The binder covered a largely acidic surface of a Stress-response A/B barrel domain-containing protein from Rubrobacteraceae, formed by helices and an adjoining loop.

Target sequence: MVDHLVLFTVKGDARAEDVEDLLASLQGLKKEIPDVIDLSVGENFSERAQGYTHGLFARFRTVDDLRSYISHPEHLAVVEKLDALTTGRLVVDYDHEL

Starting antibody Fv: VH: QVQLQESGPGLVAPSQSLSITCTVSGFSLTEAAINWVRQPPGKGLEWLGMITIKEKLSYNSALKSRLSISKDNSKSQVFLKMNSLHTDDTARYYCARHMIGGMLYWGQGTTVTVSS VL: DIVLTQSPASLSASVGETVTITCRASGNVKDYLAWYQQKQGKSPQLLVYYADKLADGVPSRFSGSGSGTQYSLKINSLQPDDFGSYYCQHSYEDTKTFGGGTKLEIK

Here is the predicted structure of the unmutated complex.
Amino acid sequence: MVDHLVLFTVKGDARAEDVEDLLASLQGLKKEIPDVIDLSVGENFSERAQGYTHGLFARFRTVDDLRSYISHPEHLAVVEKLDALTTGRLVVDYDHEL
Amino acid sequence: QVQLQESGPGLVAPSQSLSITCTVSGFSLTEAAINWVRQPPGKGLEWLGMITIKEKLSYNSALKSRLSISKDNSKSQVFLKMNSLHTDDTARYYCARHMIGGMLYWGQGTTVTVSS
Amino acid sequence: DIVLTQSPASLSASVGETVTITCRASGNVKDYLAWYQQKQGKSPQLLVYYADKLADGVPSRFSGSGSGTQYSLKINSLQPDDFGSYYCQHSYEDTKTFGGGTKLEIK
Repeated sequence: MVDHLVLFTVKGDARAEDVEDLLASLQGLKKEIPDVIDLSVGENFSERAQGYTHGLFARFRTVDDLRSYISHPEHLAVVEKLDALTTGRLVVDYDHEL
Repeated sequence: QVQLQESGPGLVAPSQSLSITCTVSGFSLTEAAINWVRQPPGKGLEWLGMITIKEKLSYNSALKSRLSISKDNSKSQVFLKMNSLHTDDTARYYCARHMIGGMLYWGQGTTVTVSS
Repeated sequence: DIVLTQSPASLSASVGETVTITCRASGNVKDYLAWYQQKQGKSPQLLVYYADKLADGVPSRFSGSGSGTQYSLKINSLQPDDFGSYYCQHSYEDTKTFGGGTKLEIK
């Protein structure tokens, strides 16, 4: 199993309707990309957030499935929204045997 | 396929109310905000209002007292109501799906004529 | 409300020319500005969002620029299909406003 963790920071002046569009688009990737076993995205409510406003979790069977997801046209379209609305992101990918 | 389609009365008398339904397909109203826009014959575009995913409402300031927007997510429908019609309310009425920074998907619009 | 003033109101140009349409805002819209094309009898189509980002499928001969209160749409190498009306719109506030439009006609 491969887990894909993304922390991102939404711009302070981003419009609420645009952030809603981004989050709905991210959540929709589970339906649109068959390789995604599970996906969640939400606001970061941690007191130790270090400026990251949101987190995304996604799970795949293999590293190759993650690579296919990264280059998938539906994912690339959502990445353009992410790039427009955020100031930065941090990605962690790791293997596990769950 | 993302689609929006407006359905309205066509002809309405002055002082009456206008009701237009926007029916959406290819996406859920839990995924996008919807805008209403009108265009009088031979004139420019006029934004009327928006309803967000979470049902936050905003309206054109000059028309706010006459407008009401609502939706039914289970029916995939968004509703525009305008009271106290005038002949200047004659226009083509559009609904449009909000996408980042703009309105990407538009209905074909429905023409409403306000005439005695 | 923020008011958008487009200029020119109408413009005649030939196929292959380059044209620029301007949009002035009465207050700073902080790059929350979009451009739309509308062909006669058709629904509007989004060209540019966030001042300078092209919507999917829009040809690269279209470009947006500007900041603050002054924005422009540039169309390089006009094609026959580019003739029609153009509108700017801001989304900086809860209320949204369109510019008055620019009609682009074939010379």

All structures and all shifts in binding described here came from computation, and none was checked by experiment. Numbering is sequential along each chain. Binder residues are marked HC (heavy chain) or LC (light chain), and unmarked residues belong to the target.

In the starting model, the target's loop presented D13 and R15 to the LC, while the helical residues E17, D18, E20 and D21 mainly faced the HC. K81, A84 and L85 offered a packing surface shared between the chains. E80 lay near LC CDR2, and K31 formed a salt bridge with HC E31. Each round was built on, and compared with, the best design so far, called the working design.

## Round 1: HC I53L

HC I53L was of interest because it impaired predicted binding. In CDR2, leucine kept both the packing and the backbone hydrogen bond that isoleucine had made with E20, so the local contacts did not explain the decline. Elsewhere, R15 lost its packing with LC Y32 and lay near the like-charged HC K56, which may have contributed.

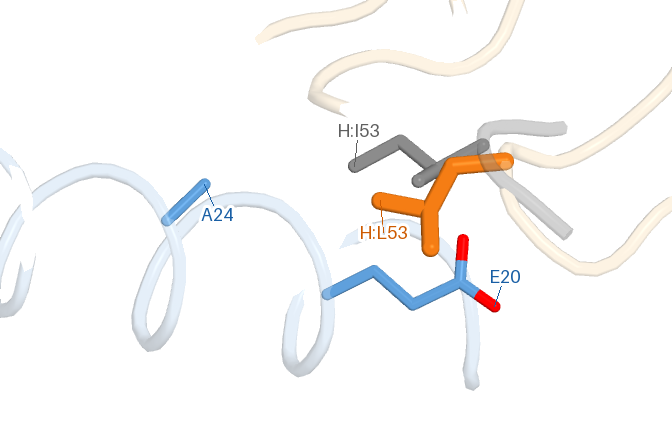
HC I53L is shown beside E20 and A24, with the old side chain in gray, the new one in orange and target residues in blue. Throughout, dashed lines are the polar contacts of just the one model drawn; the description keeps to bonds found in a majority of the models.

## Round 2: LC Y32W and LC Y50H

The next pair was LC Y32W and LC Y50H. It left predicted binding about the same and was not kept. Tryptophan gave up the tyrosine's contacts with D13 and R15 to lie against A84 and L85, while histidine retained A84 but lost D18 and L85. A new salt bridge between LC K30 and D13 may have helped offset these losses.

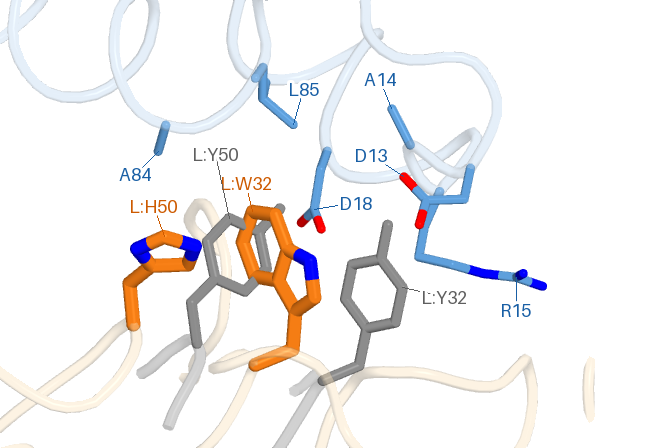
LC Y32W and LC Y50H are shown with D13, R15, D18, A84 and L85.

## Round 3: HC T52N and HC G101R

For the variant with HC T52N and HC G101R, predicted affinity fell sharply. HC T52 had only grazed E20, whereas the backbone of HC G101 had hydrogen-bonded to D18. The variant could not be placed reliably on the target. Arginine may have been too large for the glycine site despite the acidic surroundings, but neither mutation was tested alone.

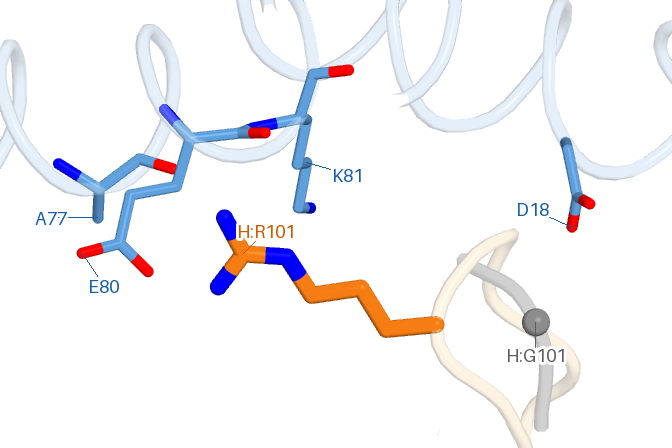
HC G101R is laid onto the earlier design's pose near D18, A77, E80 and K81.

## Round 4: HC M50N

HC M50N merited a look because it weakened modelled binding. Methionine had rested against E17, and asparagine hydrogen-bonded to it instead. Although new contacts appeared elsewhere, HC backbone hydrogen bonds to D18, E20 and D21 disappeared, suggesting that the longer, nonpolar side chain had helped seat the HC along the helix.

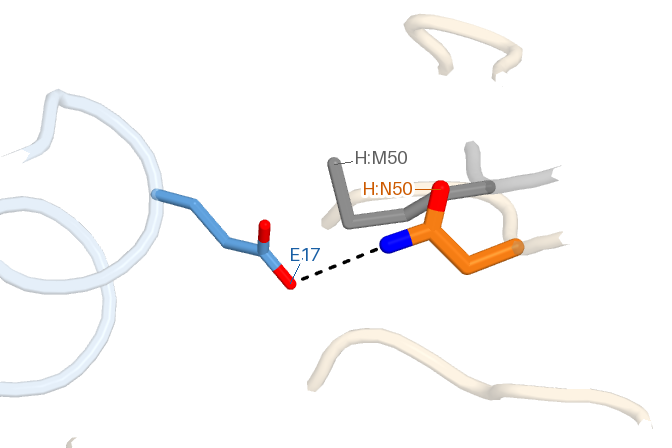
HC M50N is shown beside E17.

## Round 5: HC H98Y and LC T95S

This round concerned HC H98Y and LC T95S. Together they hurt predicted binding. Tyrosine preserved the histidine's packing with E17 and hydrogen bond to D18, and LC position 95 made no lasting contact in either form. However, HC G101 and HC I53 lost their backbone hydrogen bonds to D18 and E20. The larger ring may have displaced its neighbours, though its effect was not isolated.

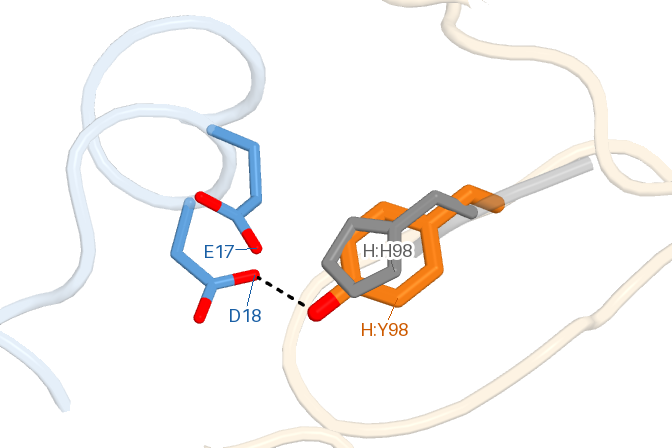
HC H98Y is shown with E17 and D18.

## Round 6: LC E93N

For the LC E93N variant, computed affinity stayed about level, and the working design was unchanged. This CDR3 position lost its backbone hydrogen bond to R15, as did LC S91. The remaining contacts with R15, including the salt bridge from LC D94, apparently sufficed.

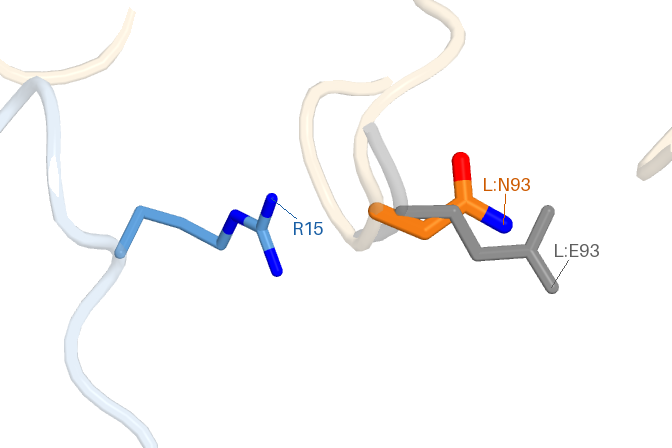
LC E93N is shown beside R15.

## Round 7: HC I100Y and LC K96M

HC I100Y with LC K96M was of note because it severely impaired predicted binding. The isoleucine had nestled among D18, K81 and L85, with a backbone hydrogen bond to D21. The lysine had formed a salt bridge with E17, albeit close to the positive R15. No dependable model of the complex emerged, so crowding by tyrosine and loss of the salt bridge both remained possible causes.

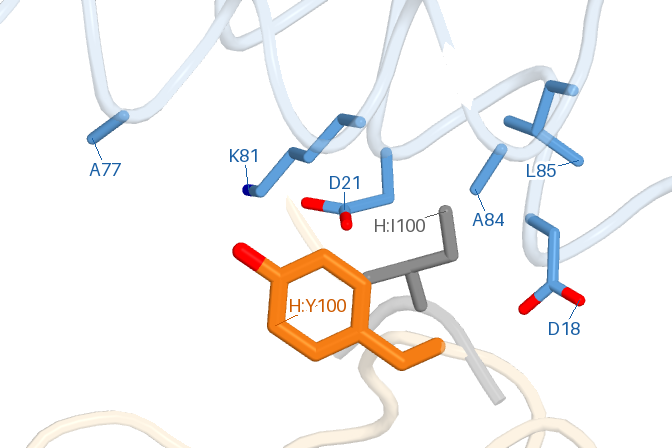
HC I100Y is laid onto the earlier design's pose among D18, D21, K81 and L85.

## Round 8: LC Y32F and LC D56K

Next came LC Y32F and LC D56K. They helped predicted binding and entered the working design. Phenylalanine still lay against D13 and R15, without the tyrosine's hydrogen bonds to D13. Lysine made no persistent contact, but it replaced an aspartate that had sat near the similarly negative E80. Relief of that repulsion was a plausible explanation, although the two contributions could not be separated.

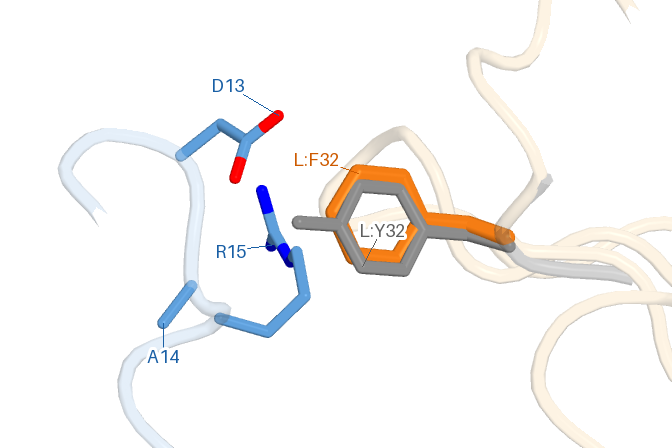
LC Y32F is shown with D13, A14 and R15.

## Round 9: LC E93D

For the LC E93D variant, predicted affinity rose, and the mutation was carried forward. Aspartate kept the negative charge on a shorter side chain, yet the backbone hydrogen bond to R15 gave way to a marginal contact. The contacts therefore did not account for the gain.

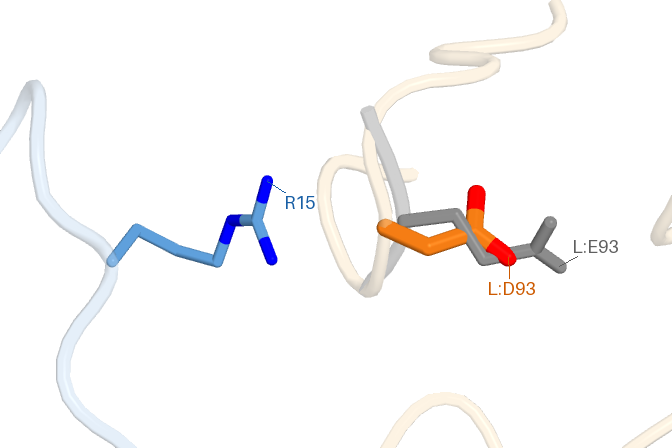
LC E93D is shown beside R15.

## Round 10: LC Y49E

LC Y49E deserved attention because it greatly weakened modelled binding. This framework tyrosine had only brushed E80, and glutamate made no stable contact. Packing by other LC residues against R15, A84 and L85 was also lost. The ring may have supported the neighbouring loops, and an added negative charge near E80 was probably unfavorable.

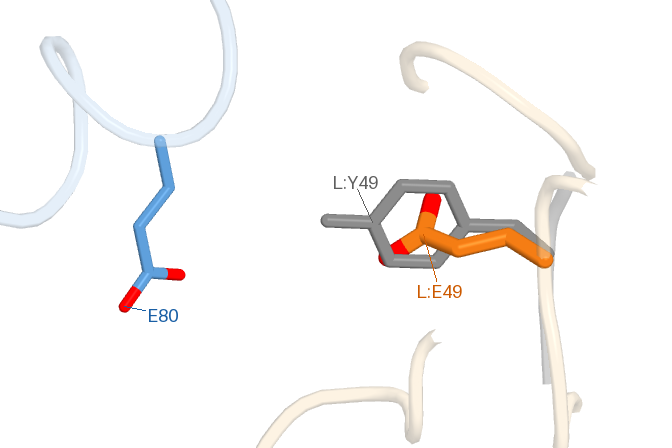
LC Y49E is shown beside E80.

## Round 11: LC D94R

This round turned to LC D94R. It hurt predicted binding badly. Aspartate had formed a salt bridge with R15, which the new arginine scarcely reached. Reversing the charge removed that attraction and probably added repulsion where R15 already lay close to LC K96.

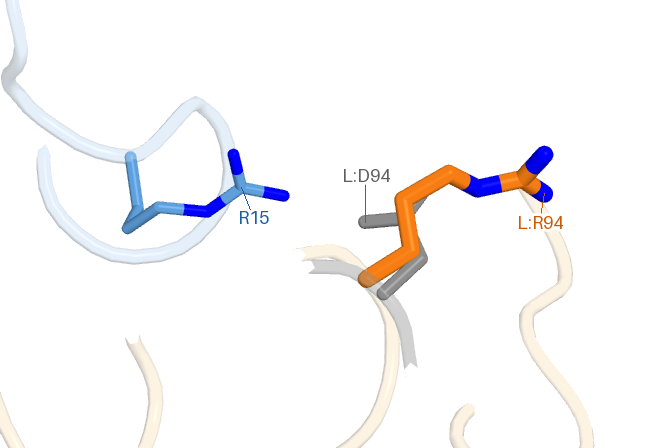
LC D94R is shown beside R15.

## Round 12: HC M99W and LC A55K

With HC M99W and LC A55K, computed affinity rose, and both joined the working design. Methionine had only skimmed D18, D21 and K81, whereas the broad tryptophan ring packed against E80 and K81. Alanine had made no regular contact, but lysine reached E80 to form a salt bridge. LC Y49 also gained a hydrogen bond to E80, while HC I53 lost its backbone bond to E20. Fuller engagement of E80 by both chains likely underlay the improvement.

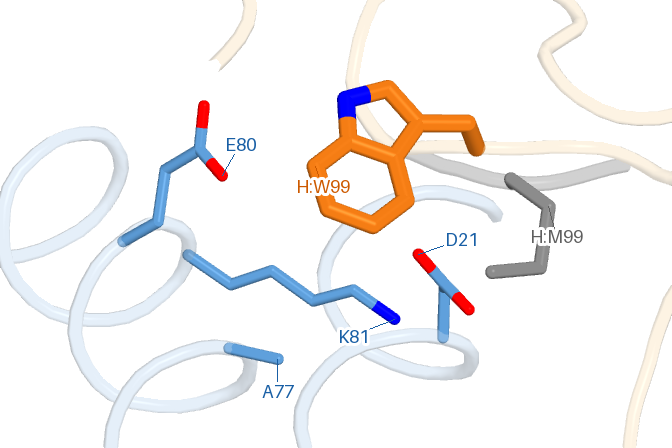
HC M99W is shown with D21, A77, E80 and K81.

## Round 13: LC Y49S and LC L54V

LC Y49S with LC L54V was of interest because it strongly impaired predicted binding. Serine lost the hydrogen bond and packing that tyrosine now made with E80, while valine, like leucine, hardly met that residue. Nearby contacts with A84 and L85 vanished, as did a backbone hydrogen bond between LC K56 and E80. Together with round 10, this pointed to the missing ring, without excluding an effect of valine.

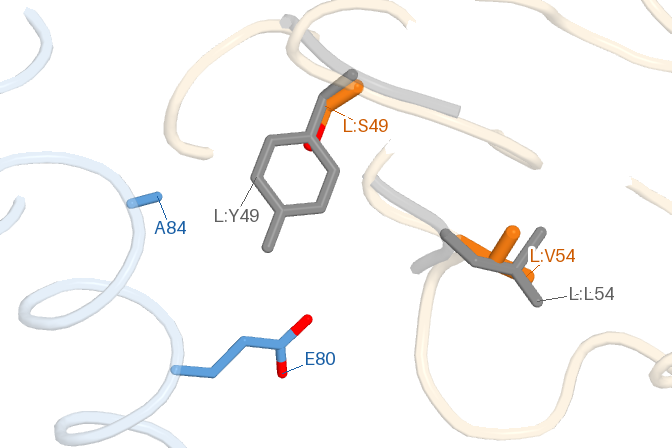
LC Y49S and LC L54V are shown with E80 and A84.

## Round 14: LC K55N

The next mutation was LC K55N. It hurt modelled binding. The shorter, neutral asparagine lost the salt bridge to E80, and the adjacent backbone hydrogen bond from LC K56 went with it. This single mutation supported a contribution from the lysine introduced in round 12.

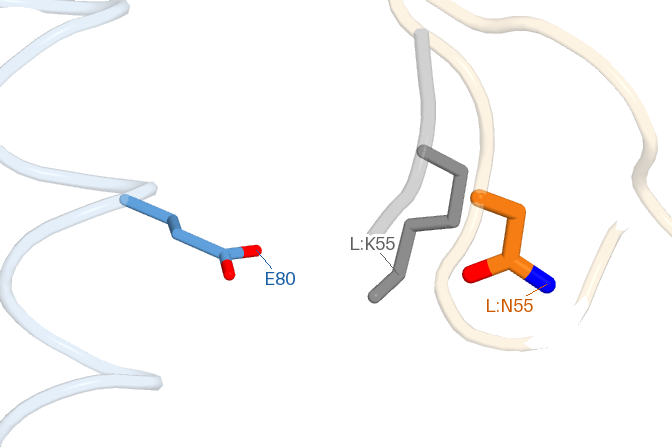
LC K55N is shown beside E80.

## Round 15: LC D93T

For the LC D93T variant, predicted affinity stayed roughly level, and aspartate was retained. In the current model LC D93 made a backbone hydrogen bond to R15, and threonine preserved it. A negative charge thus appeared dispensable here, consistent with a contact made through the main chain.

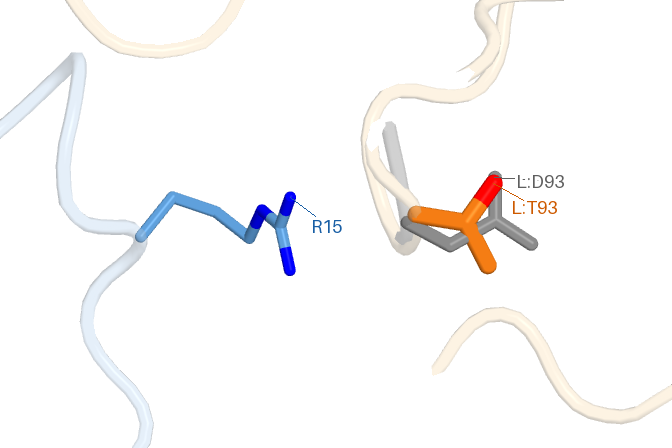
LC D93T is shown beside R15.

## Round 16: HC T52L and LC D93Y

HC T52L with LC D93Y merited a look because it reduced predicted binding. Leucine packed against E17 and E20, where threonine had made only a glancing contact with E20. However, LC positions 91 and 93 both lost their backbone hydrogen bonds to R15. Disturbance of that loop by the bulky tyrosine may have outweighed the added packing, but either mutation could have been responsible.

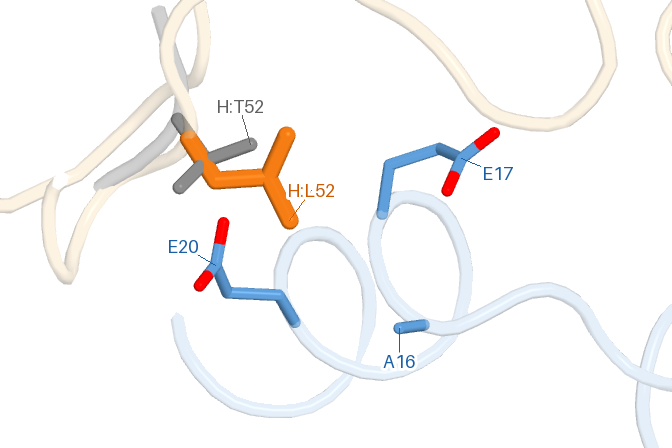
HC T52L is shown with A16, E17 and E20.

## The final design and the target's preferences

The best design was the one formed in round 12, carrying HC M99W together with LC Y32F, LC A55K, LC D56K and LC E93D. It was predicted to bind far better than the starting Fv, and its interface was modelled with confidence.

Final sequence: VH: QVQLQESGPGLVAPSQSLSITCTVSGFSLTEAAINWVRQPPGKGLEWLGMITIKEKLSYNSALKSRLSISKDNSKSQVFLKMNSLHTDDTARYYCARHWIGGMLYWGQGTTVTVSS VL: DIVLTQSPASLSASVGETVTITCRASGNVKDFLAWYQQKQGKSPQLLVYYADKLKKGVPSRFSGSGSGTQYSLKINSLQPDDFGSYYCQHSYDDTKTFGGGTKLEIK

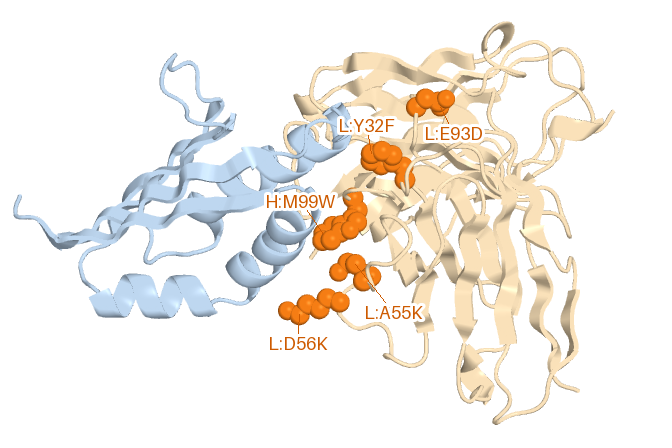
The final complex is shown with the target in pale blue, the binder in pale orange and the side chains that differ from the start as orange spheres.

Around E80, the predictions favored positive charge and aromatic packing: lysine at LC 55, tyrosine at LC 49 and, although introduced only in pairs, tryptophan at HC 99 and lysine at LC 56. Around R15, they favored the opposite charge, with aspartate at LC 94 supported by backbone hydrogen bonds from LC 91 to 93 and a phenyl ring at LC 32. Aspartate and threonine served about equally at LC 93.

Along the helix bearing E17, D18 and D21, the predictions favored the original residues: methionine at HC 50 and isoleucine at HC 100 for packing, histidine at HC 98 and glycine at HC 101 for hydrogen bonds to D18, and lysine at LC 96 opposite E17. Apart from HC 50, that evidence came from paired mutations.

The predictions argued against removing the LC Y49 ring, reversing the charge at LC 94, or placing asparagine at HC 50 or LC 55, and even leucine for isoleucine at HC 53 was unfavorable. Less conclusively, they disfavored acidic side chains near E80 and added bulk at HC 98, 100 and 101.